The target is a GYD domain superfamily protein: MALYVMLTALTSEGRRTLKERPERIKEVNQEVEKMGVKILQQYAVLGPYDFVNILDAPNNEVISKVAVELGSRGTIQTTTLPALPIDDFIQAVKK

The starting nanobody, numbered sequentially like the target: QVQLQESGGGLVQPGGSLRLSCAASGSISDFNYMGWYRQTPGNQRELVATITAYGVANYADSLKGRFTISRENAENTVYLQMNSLKPEDTAIYYCKYEEYRYRKPNKVYWGQGTQVTVSS

The predicted pose of the binder on its target:
Amino acid sequence: MALYVMLTALTSEGRRTLKERPERIKEVNQEVEKMGVKILQQYAVLGPYDFVNILDAPNNEVISKVAVELGSRGTIQTTTLPALPIDDFIQAVKK
Amino acid sequence: QVQLQESGGGLVQPGGSLRLSCAASGSISDFNYMGWYRQTPGNQRELVATITAYGVANYADSLKGRFTISRENAENTVYLQMNSLKPEDTAIYYCKYEEYRYRKPNKVYWGQGTQVTVSS
């Protein structure tokens, strides 16, 4: 399994949807998890992005399919970063 | 090692409520998920609800609005509040603990199960 940081930015359509029905976020979470990705942490943030997700997924192929699926809806754009917990990073560097 | 202790099952009439609990003990990871699955005879275990250590919850579609999962992190305990119970909710309910592992399959632990019976 691997960890990812997914940064999302709402489009204008996404902002309209969120204003009208904010609980849609939880429905999208369920759809993502059905694709084999677990959402470990989720935050609404201020700045050039609107949400930060910490994701647990099998590999880049699965995450890429999720990113394409979410982006194809026209409500968000995603930026996804492979990530390591800091202790795993430290151990990898010490080798 | 993680050990799971379930409680709260029992017999209840249709329309009633039950609250299940599951306490995890041992070496608890910061990157874990806990939740509930249920099983009827002759069928596979099915998802009921999960919640991460950071409070991200997920529910099976068929249970919309009737069940609520919550988590007390100080005690590593998850709760499943089951309302408006129906006879089809009769099953053995299993607590699951799953933790992320770097470049390995996630580690999974199951509870012993607690029977929930909904009948008049």
């Amino acid at each position: 399994m691997a960890l990812y940081v997914m940064l999302t930015a709402l489009t204008s359509e996404g902002r309209r949807t969120l204003k009208e029905r904010p609980e849609r976020i939880k429905e999208v979470n369920q759809e993502v998890e059905k694709m084999g990705v677990k959402i470990l942490q989720q935050y609404a943030v201020l700045g050039p992005y609107d949400f930060v997700n910490i994701l647990d997924a099998p590999n880049n192929e699965v995450i890429s399919k999720v990113a394409v699926e979410l982006g194809s809806r026209g409500t968000i754009q995603t930026t996804t970063l492979p990530a390591l917990p800091i202790d795993d990073f430290i151990q990898a560097v010490k080798k | 090692q993680v050990q799971l202790q379930e409680s709260g099952g029992g017999l209840v009439q249709p329309g009633g409520s039950l609250r299940l609990s599951c306490a995890a003990s041992g070496s608890i990871s910061d990157f874990n998920y806990m939740g509930w699955y249920r099983q009827t005879p002759g069928n596979q275990r099915e998802l009921v609800a999960t919640i991460t250590a950071y409070g991200v919850a997920n529910y099976a579609d068929s249970l919309k609005g009737r069940f609520t999962i919550s988590r007390e992190n100080a005690e590593n305990t998850v709760y499943l509040q089951m309302n408006s119970l129906k006879p089809e909710d009769t099953a053995i309910y299993y607590c699951k603990y799953e933790e992320y592992r770097y470049r390995k399959p996630n580690k999974v632990y199951w509870g012993q199960g607690t029977q929930v019976t909904v009948s008049s």

All structures and outcomes here are computed, so every statement about binding is a prediction rather than a measurement.

What does Y54F+R103E do to the starting nanobody? Its Y54, in CDR2, rests against target Q41, while R103 in CDR3 only grazes target M1. The modelled interaction gets stronger, and this variant becomes the reference for the next round. F54 keeps the Q41 contact without a hydroxyl, and E103 remains peripheral despite its reversed charge. Binder T50 gains a hydrogen bond to target K38, while binder Y33 loses touch with target D56. These shifts do not clearly explain the gain, and neither substitution can be credited alone.

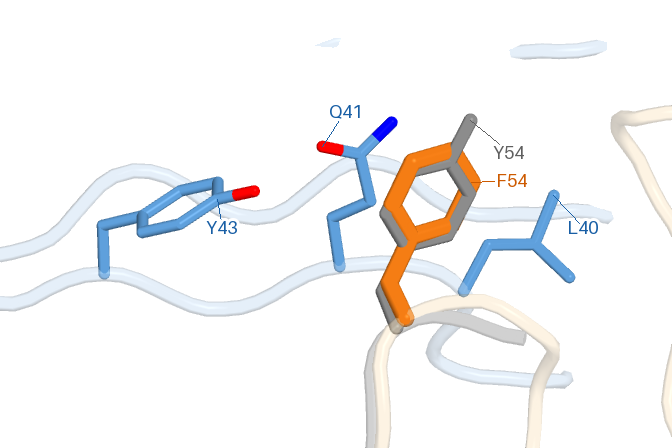
Y54F near target L40, Q41 and Y43, with the old side chain gray, the new one orange and target residues blue. Here and below, any dashes link polar atoms that lie close in one sampled model; a bond that most other predictions lack is treated as absent in the text.

How does V56M fare, given that this CDR2 valine sits against I39 and Q41 on a target strand? The substitution is expected to hurt, so the reference stays. Methionine touches Q41 and Q42 but gives up I39, while binder T52 picks up target K38. A compact side chain probably fits against I39 better than a long, flexible one.

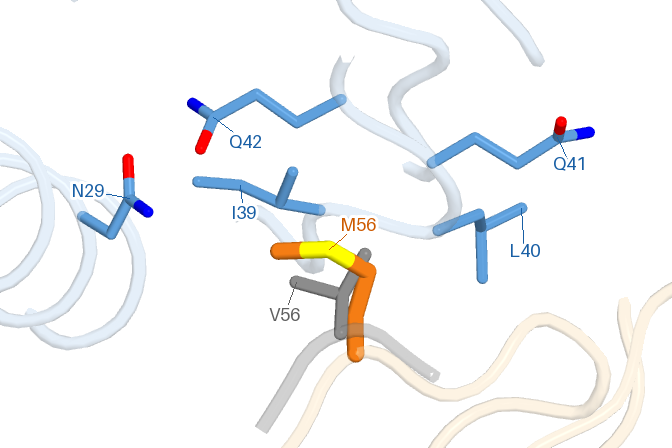
V56M beside target I39, L40, Q41 and Q42.

What follows from F54W+Y100D? Binder F54 touches target Q41, and Y100 in CDR3 lies across target M1, A2, L3, D56 and P85. The pair is predicted to be strongly deleterious and is dropped. No reliable binding arrangement emerges, leaving no new contacts to inspect. Aspartate plausibly suits this largely nonpolar patch poorly, especially near D56, though the bulkier tryptophan may contribute.

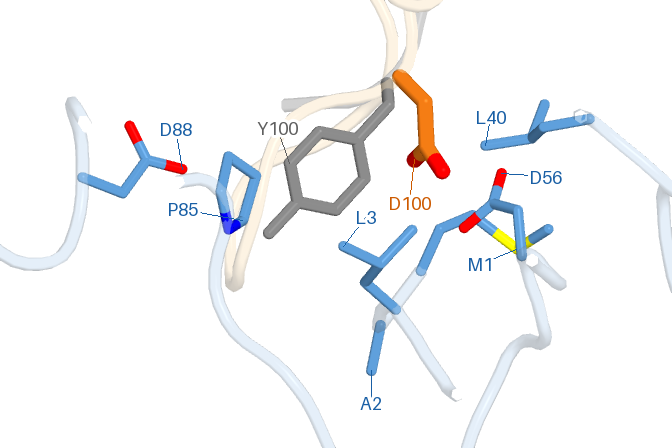
Y100D with target M1, A2, L3, D56 and P85.

What happens with T52S+Y102R? In CDR2, T52 touches target L40 and hydrogen-bonds to its backbone; in CDR3, Y102 leans on target L84 and D88. The pair is predicted to be beneficial and joins the reference. Both new residues keep those contacts. Binder Y33 regains its hydrogen bond to D56 and binder F31 reaches L40, while the binder's T50 bond to K38 and Y100 contact with D56 disappear. Serine preserves the hydroxyl in less space, and arginine brings positive charge near acidic D88; either could account for the gain.

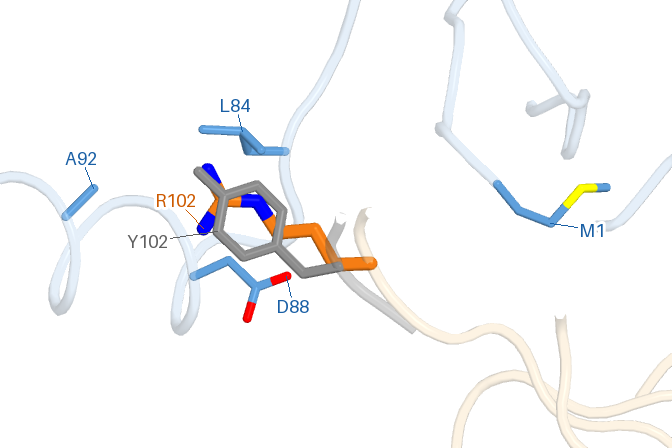
Y102R near target M1, L84, D88 and A92.

What is the effect of S52Y+N106R? Binder S52 bonds to the target's L40 backbone, and N106 in CDR3 touches target M1 and hydrogen-bonds to D56. The modelled interaction gets much weaker, and the reference stands. The variant cannot be placed on the target with confidence. Both substitutions put a large side chain where a small one made a hydrogen bond, so crowding at either site is plausible.

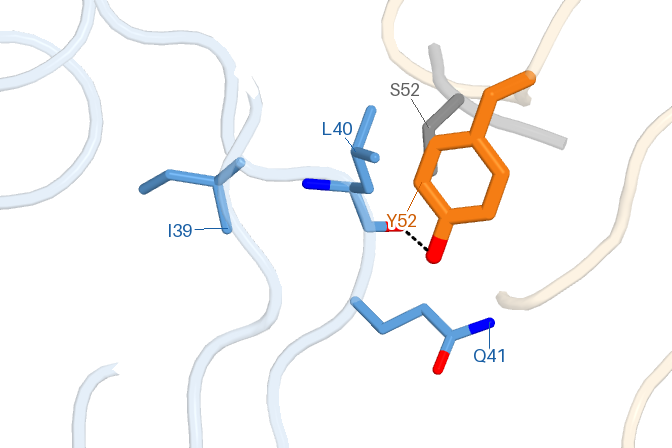
S52Y beside target I39, L40 and Q41.

What about N58H, where the CDR2 asparagine touches Q30 and E33 on a target helix and hydrogen-bonds to E33? The substitution is predicted to be neutral and is not kept. Histidine stays against E33 but loses the hydrogen bond and the Q30 contact, while binder R101 gains a backbone hydrogen bond with target M1. The asparagine's bond appears dispensable, or its loss is offset.

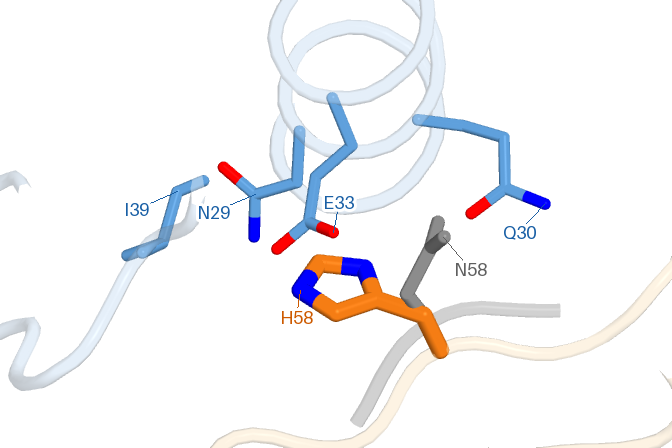
N58H near target N29, Q30, E33 and I39.

How does Y100R compare with a reference whose Y100 covers target M1, A2 and L3? It is expected to hurt and is set aside. Arginine contacts L3, D56 and P85 and forms a salt bridge with target D88, but leaves M1 and A2. Binder R102 also loses L84, and binder E103 loses a backbone hydrogen bond with M1. The new charge pair apparently cannot repay the lost fit around the start of the target chain.

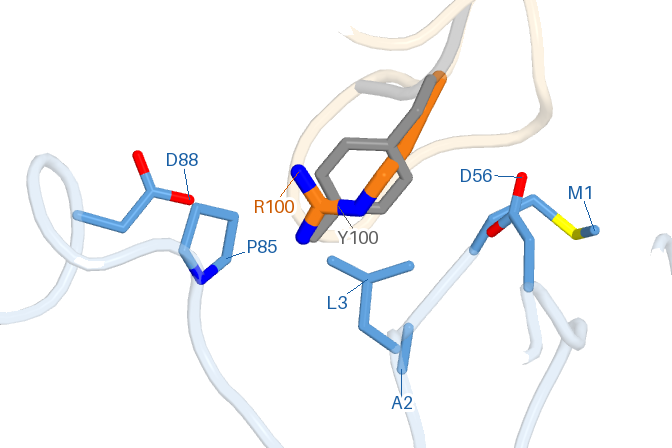
Y100R with target M1, A2, L3, D56, P85 and D88.

What comes of E98I+R102K, both in CDR3? E98 forms a salt bridge with target K38, and R102 lies against target L84 and D88. The pair is predicted to be highly deleterious, leaving the reference unchanged. No dependable model of the complex results. Isoleucine cannot pair with K38, whereas lysine at least preserves the charge at 102, so the lost salt bridge is the likelier cause, though it is not tested alone.

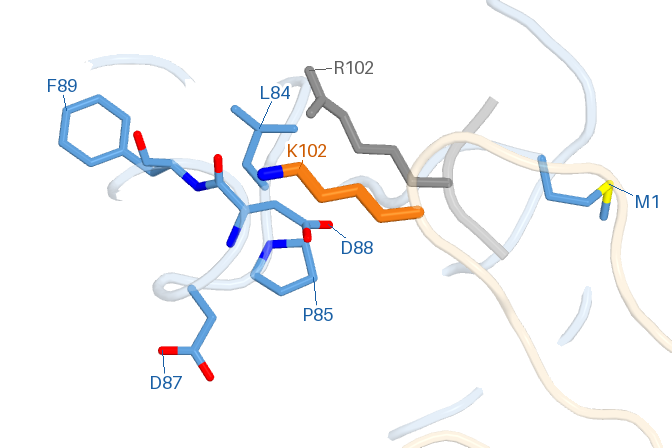
R102K overlaid on the earlier design's pose, near target L84, P85, D87 and D88.

Where does Y33L+E98D lead? Y33, in CDR1, touches target K38, L40 and D56 and hydrogen-bonds to D56, while binder E98 pairs with K38. The modelled interaction gets far weaker, so neither substitution is kept. Leucine retains only K38. The shorter D98 preserves the salt bridge but sits close to the like-charged D56. Binder Y100 gains contact with D56, and binder F54 loses L40. Lost tyrosine contacts and repulsion between the acids may both matter.

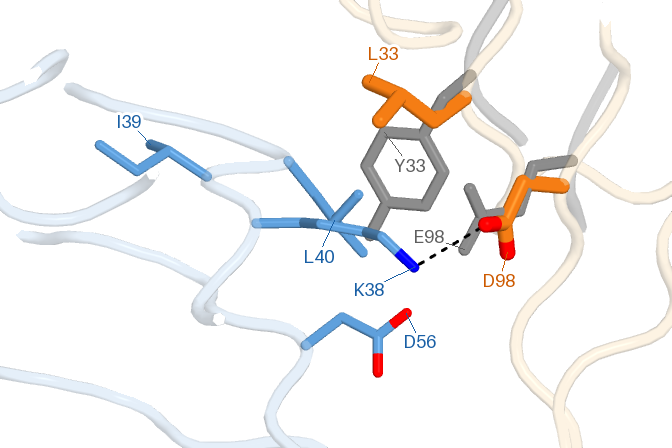
Y33L+E98D with target K38, I39, L40 and D56.

How does Y33L+S52F turn out? Binder Y33 spans target K38, L40 and D56, and binder S52 hydrogen-bonds to the L40 backbone. The combination is expected to hurt badly and is discarded. Its position on the target is too uncertain to describe. Neither new side chain has a hydroxyl to maintain the old hydrogen bonds, and phenylalanine may be too large to sit so near the target strand.

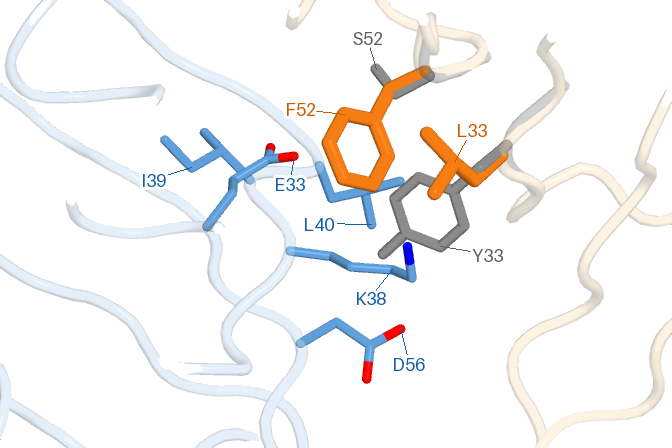
Y33L+S52F overlaid on the earlier design's pose, near target K38, I39, L40 and D56.

What does F31H+N106D do? F31 in CDR1 nestles against target L3, L40 and P85, and binder N106 touches M1 and hydrogen-bonds to D56. The predicted effect is strongly deleterious, and the reference holds. The modelling yields no trustworthy complex. Histidine would bring polarity into a hydrophobic cluster, and aspartate would put a negative charge beside D56; either could be responsible.

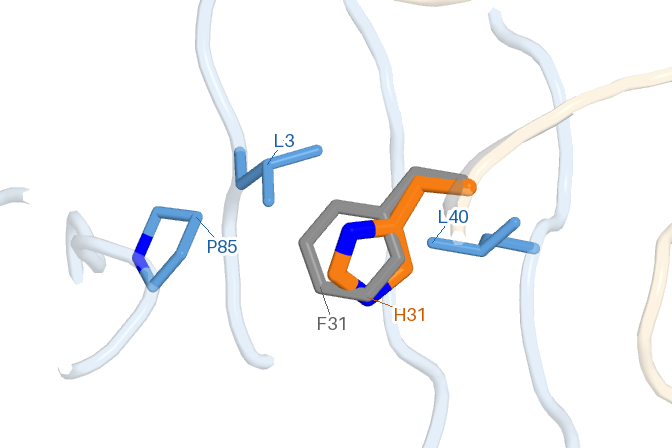
F31H overlaid on the earlier design's pose, beside target L3, L40 and P85.

What happens when F54G removes the binder ring that rests on target L40 and Q41? The modelled interaction is about the same, and the reference keeps F54. Glycine makes a backbone-to-backbone hydrogen bond with L40, and binder S52 gains a bond to the target's I39 backbone. Closer bonding along the strand may compensate for the missing ring, suggesting that this position does not require an aromatic residue.

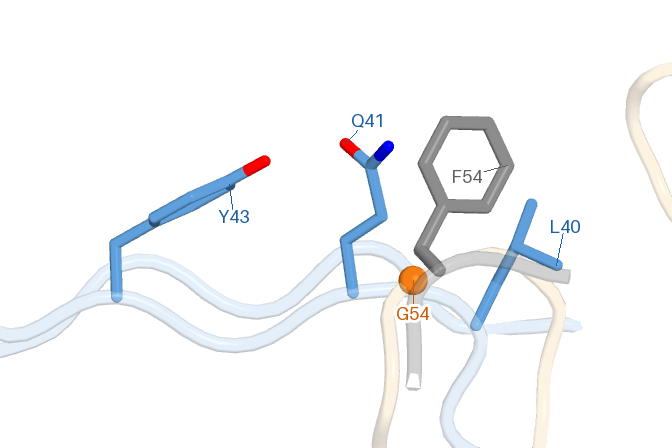
F54G near target L40, Q41 and Y43.

How does V56G+N58H fare? Binder V56 contacts target I39 and Q41, while N58 touches Q30 and hydrogen-bonds to E33. The modelled interaction becomes much weaker, and the pair is dropped. No convincing bound arrangement is found. Because N58H alone is predicted to be neutral, suspicion falls on glycine, which removes the side chain facing I39 and may loosen CDR2. A joint effect remains possible.

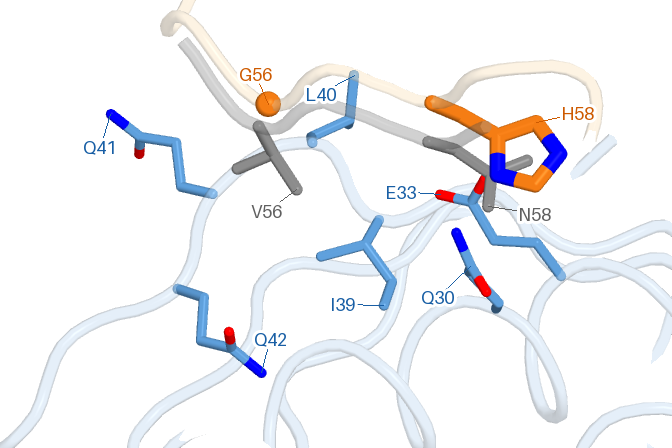
V56G+N58H with target Q30, E33, I39 and Q41.

What is the result of V56T+Y59W in CDR2? V56 lies against target I39 and Q41, and Y59 uses its backbone to hydrogen-bond with target Q30. The pair is expected to hurt, so the reference remains. Threonine keeps I39 and bonds to the L40 backbone but loses Q41. Tryptophan preserves the Q30 bond and reaches target K26. Position 56 may prefer a fully nonpolar side chain, but the tryptophan could equally carry the cost.

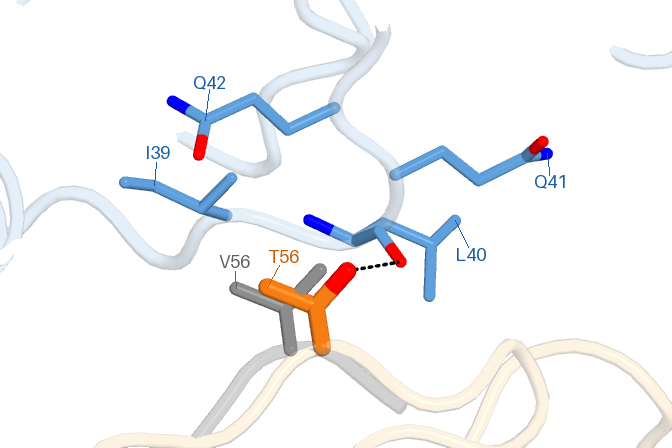
V56T beside target I39, L40, Q41 and Q42.

What follows from N58K+Y100I? Binder N58 meets target Q30 and E33, and binder Y100 covers M1, A2 and L3. The combination is predicted to be severely deleterious and is not adopted. The nanobody has no credible placement on the target. Lysine could in principle pair with E33, while branched isoleucine lacks tyrosine's flat face and reach. Losing the ring is a plausible cause, although lysine cannot be ruled out.

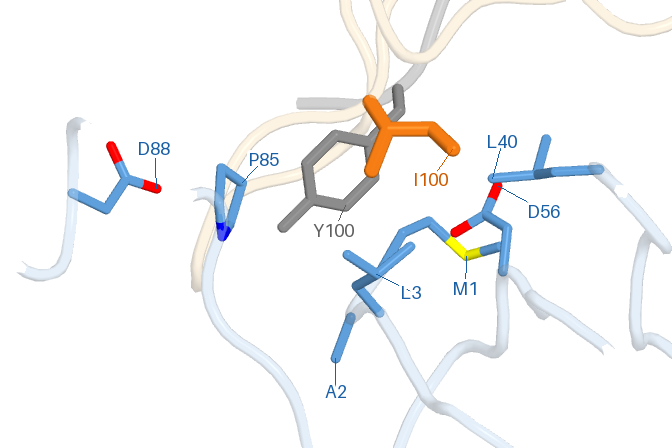
Y100I with target M1, A2, L3, D56 and P85.

What does Y33A do on its own, where the binder's tyrosine touches target K38 and L40 and hydrogen-bonds to D56? It is expected to hurt greatly, and the reference retains Y33. The complex can no longer be modelled reliably. This single substitution shows that the prediction depends heavily on the tyrosine, consistent with both Y33L variants. Ring and hydroxyl vanish together, so their separate contributions remain unknown.

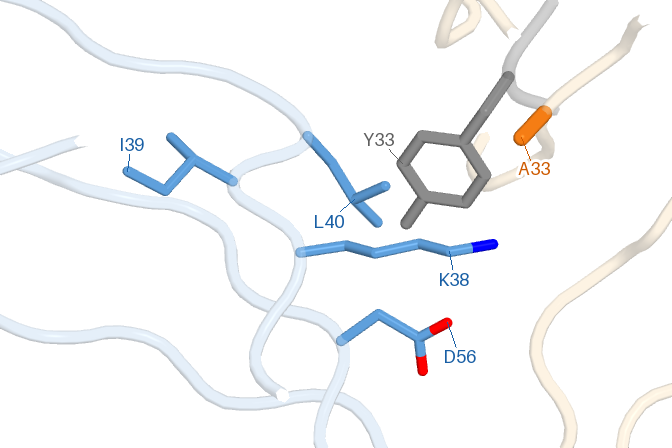
Y33A near target K38, I39, L40 and D56.

How does Y100D+N106K play out in CDR3? Y100 lies over target M1, A2 and L3, and N106 touches M1 and hydrogen-bonds to D56. The modelled interaction gets far weaker, so the reference is unchanged. The binding geometry is left unresolved. Lysine might complement D56 in charge yet be too long for the space, and aspartate again replaces a ring on a largely nonpolar surface. The pairing cannot separate these explanations.

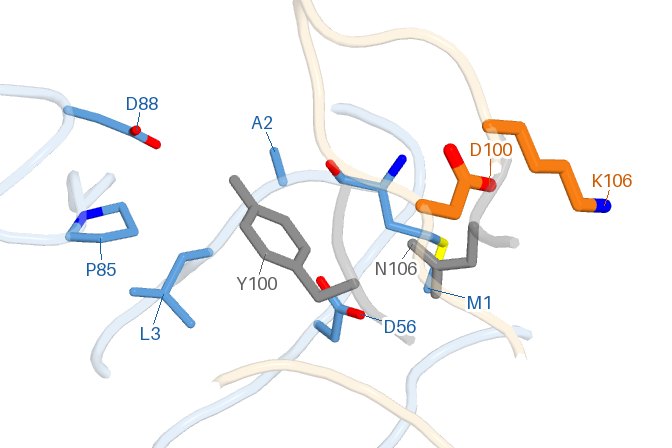
Y100D+N106K with target M1, A2, L3 and D56.

What about Y59D+R101Y? Binder Y59 bonds through its backbone to target Q30, and R101 in CDR3 only brushes target M1. The pair is predicted to be strongly deleterious and is left behind. D59 keeps the backbone bond, Y101 skims M1, A2 and D56, and binder V56 gains contact with L40. The contacts do not explain so large a drop. One possibility is that making the binder more negative suits this partly acidic surface poorly.

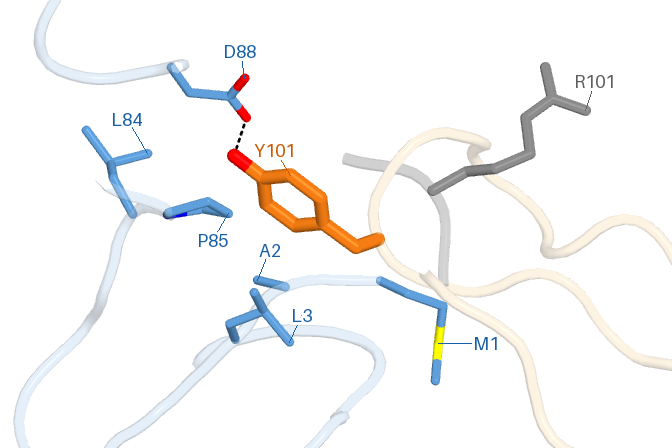
R101Y near target M1, A2, L3 and P85.

What is the effect of Y100F, at the binder ring that covers target M1, A2 and L3? The modelled interaction gets stronger, and the variant becomes the reference. Phenylalanine keeps those contacts and adds D56. Binder R101 gains a backbone hydrogen bond with M1, and binder R102 now forms a salt bridge with D88. Removing the hydroxyl while keeping the ring probably lets CDR3 settle more snugly, which fits the poorer predictions for every nonaromatic replacement tried here.

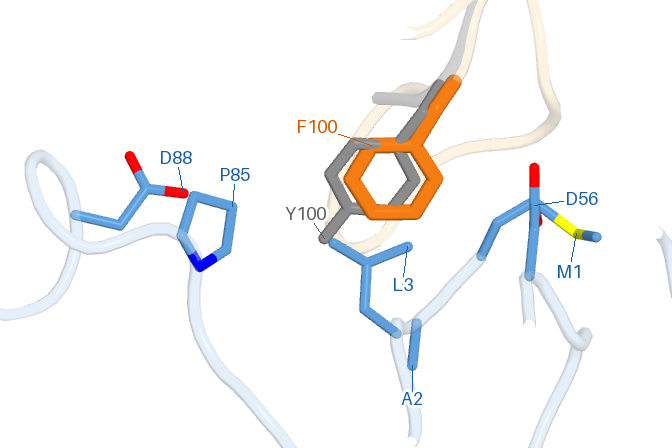
Y100F with target M1, A2, L3, D56, P85 and D88.

The best design overall carries T52S+Y54F+Y100F+Y102R+R103E. Its interface is modelled with confidence, and it is predicted to bind far more strongly than the starting nanobody.

Its sequence is: QVQLQESGGGLVQPGGSLRLSCAASGSISDFNYMGWYRQTPGNQRELVATISAFGVANYADSLKGRFTISRENAENTVYLQMNSLKPEDTAIYYCKYEEFRREKPNKVYWGQGTQVTVSS

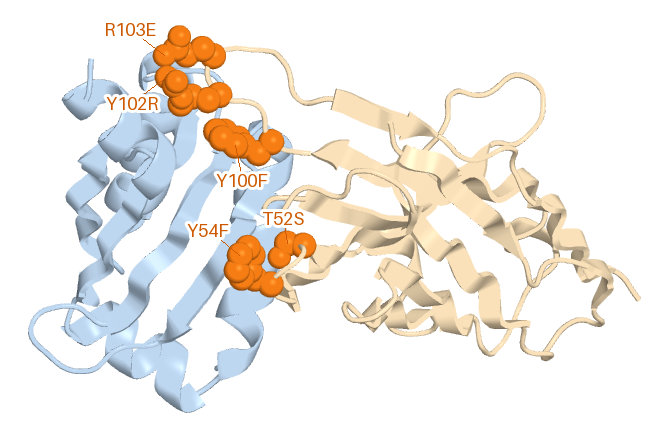
The whole final complex, with the target pale blue, the binder pale orange and side chains that differ from the start shown as orange spheres.

For this target, the predictions favor aromatic rings on the nonpolar patches and well-placed polar groups beside them. The clearest cases are binder Y33, spanning target K38, L40 and D56, and a ring at binder position 100, preferably phenylalanine, over M1, A2 and L3. Binder F31 adds hydrophobic contact with L3, L40 and P85, though it is never varied alone. Along the target strand, the favored choices are a small hydroxyl-bearing residue at binder 52 for the L40 backbone and a compact valine at binder 56 against I39 and Q41.

Among the polar contacts, the predictions favor keeping binder E98 opposite K38, R102 opposite D88 and N106 opposite D56, although the evidence comes from paired substitutions. The CDR3 backbone also bonds to target M1, and framework D61, never varied, pairs with target K34. There is some freedom at binder 54 and 58, where glycine and histidine respectively are predicted to be neutral. The predictions argue against shrinking Y33, putting bulk at 52, lengthening or removing the side chain at 56, crowding acids against target D56, or trading the ring at 100 for a charge, even one that makes a new salt bridge.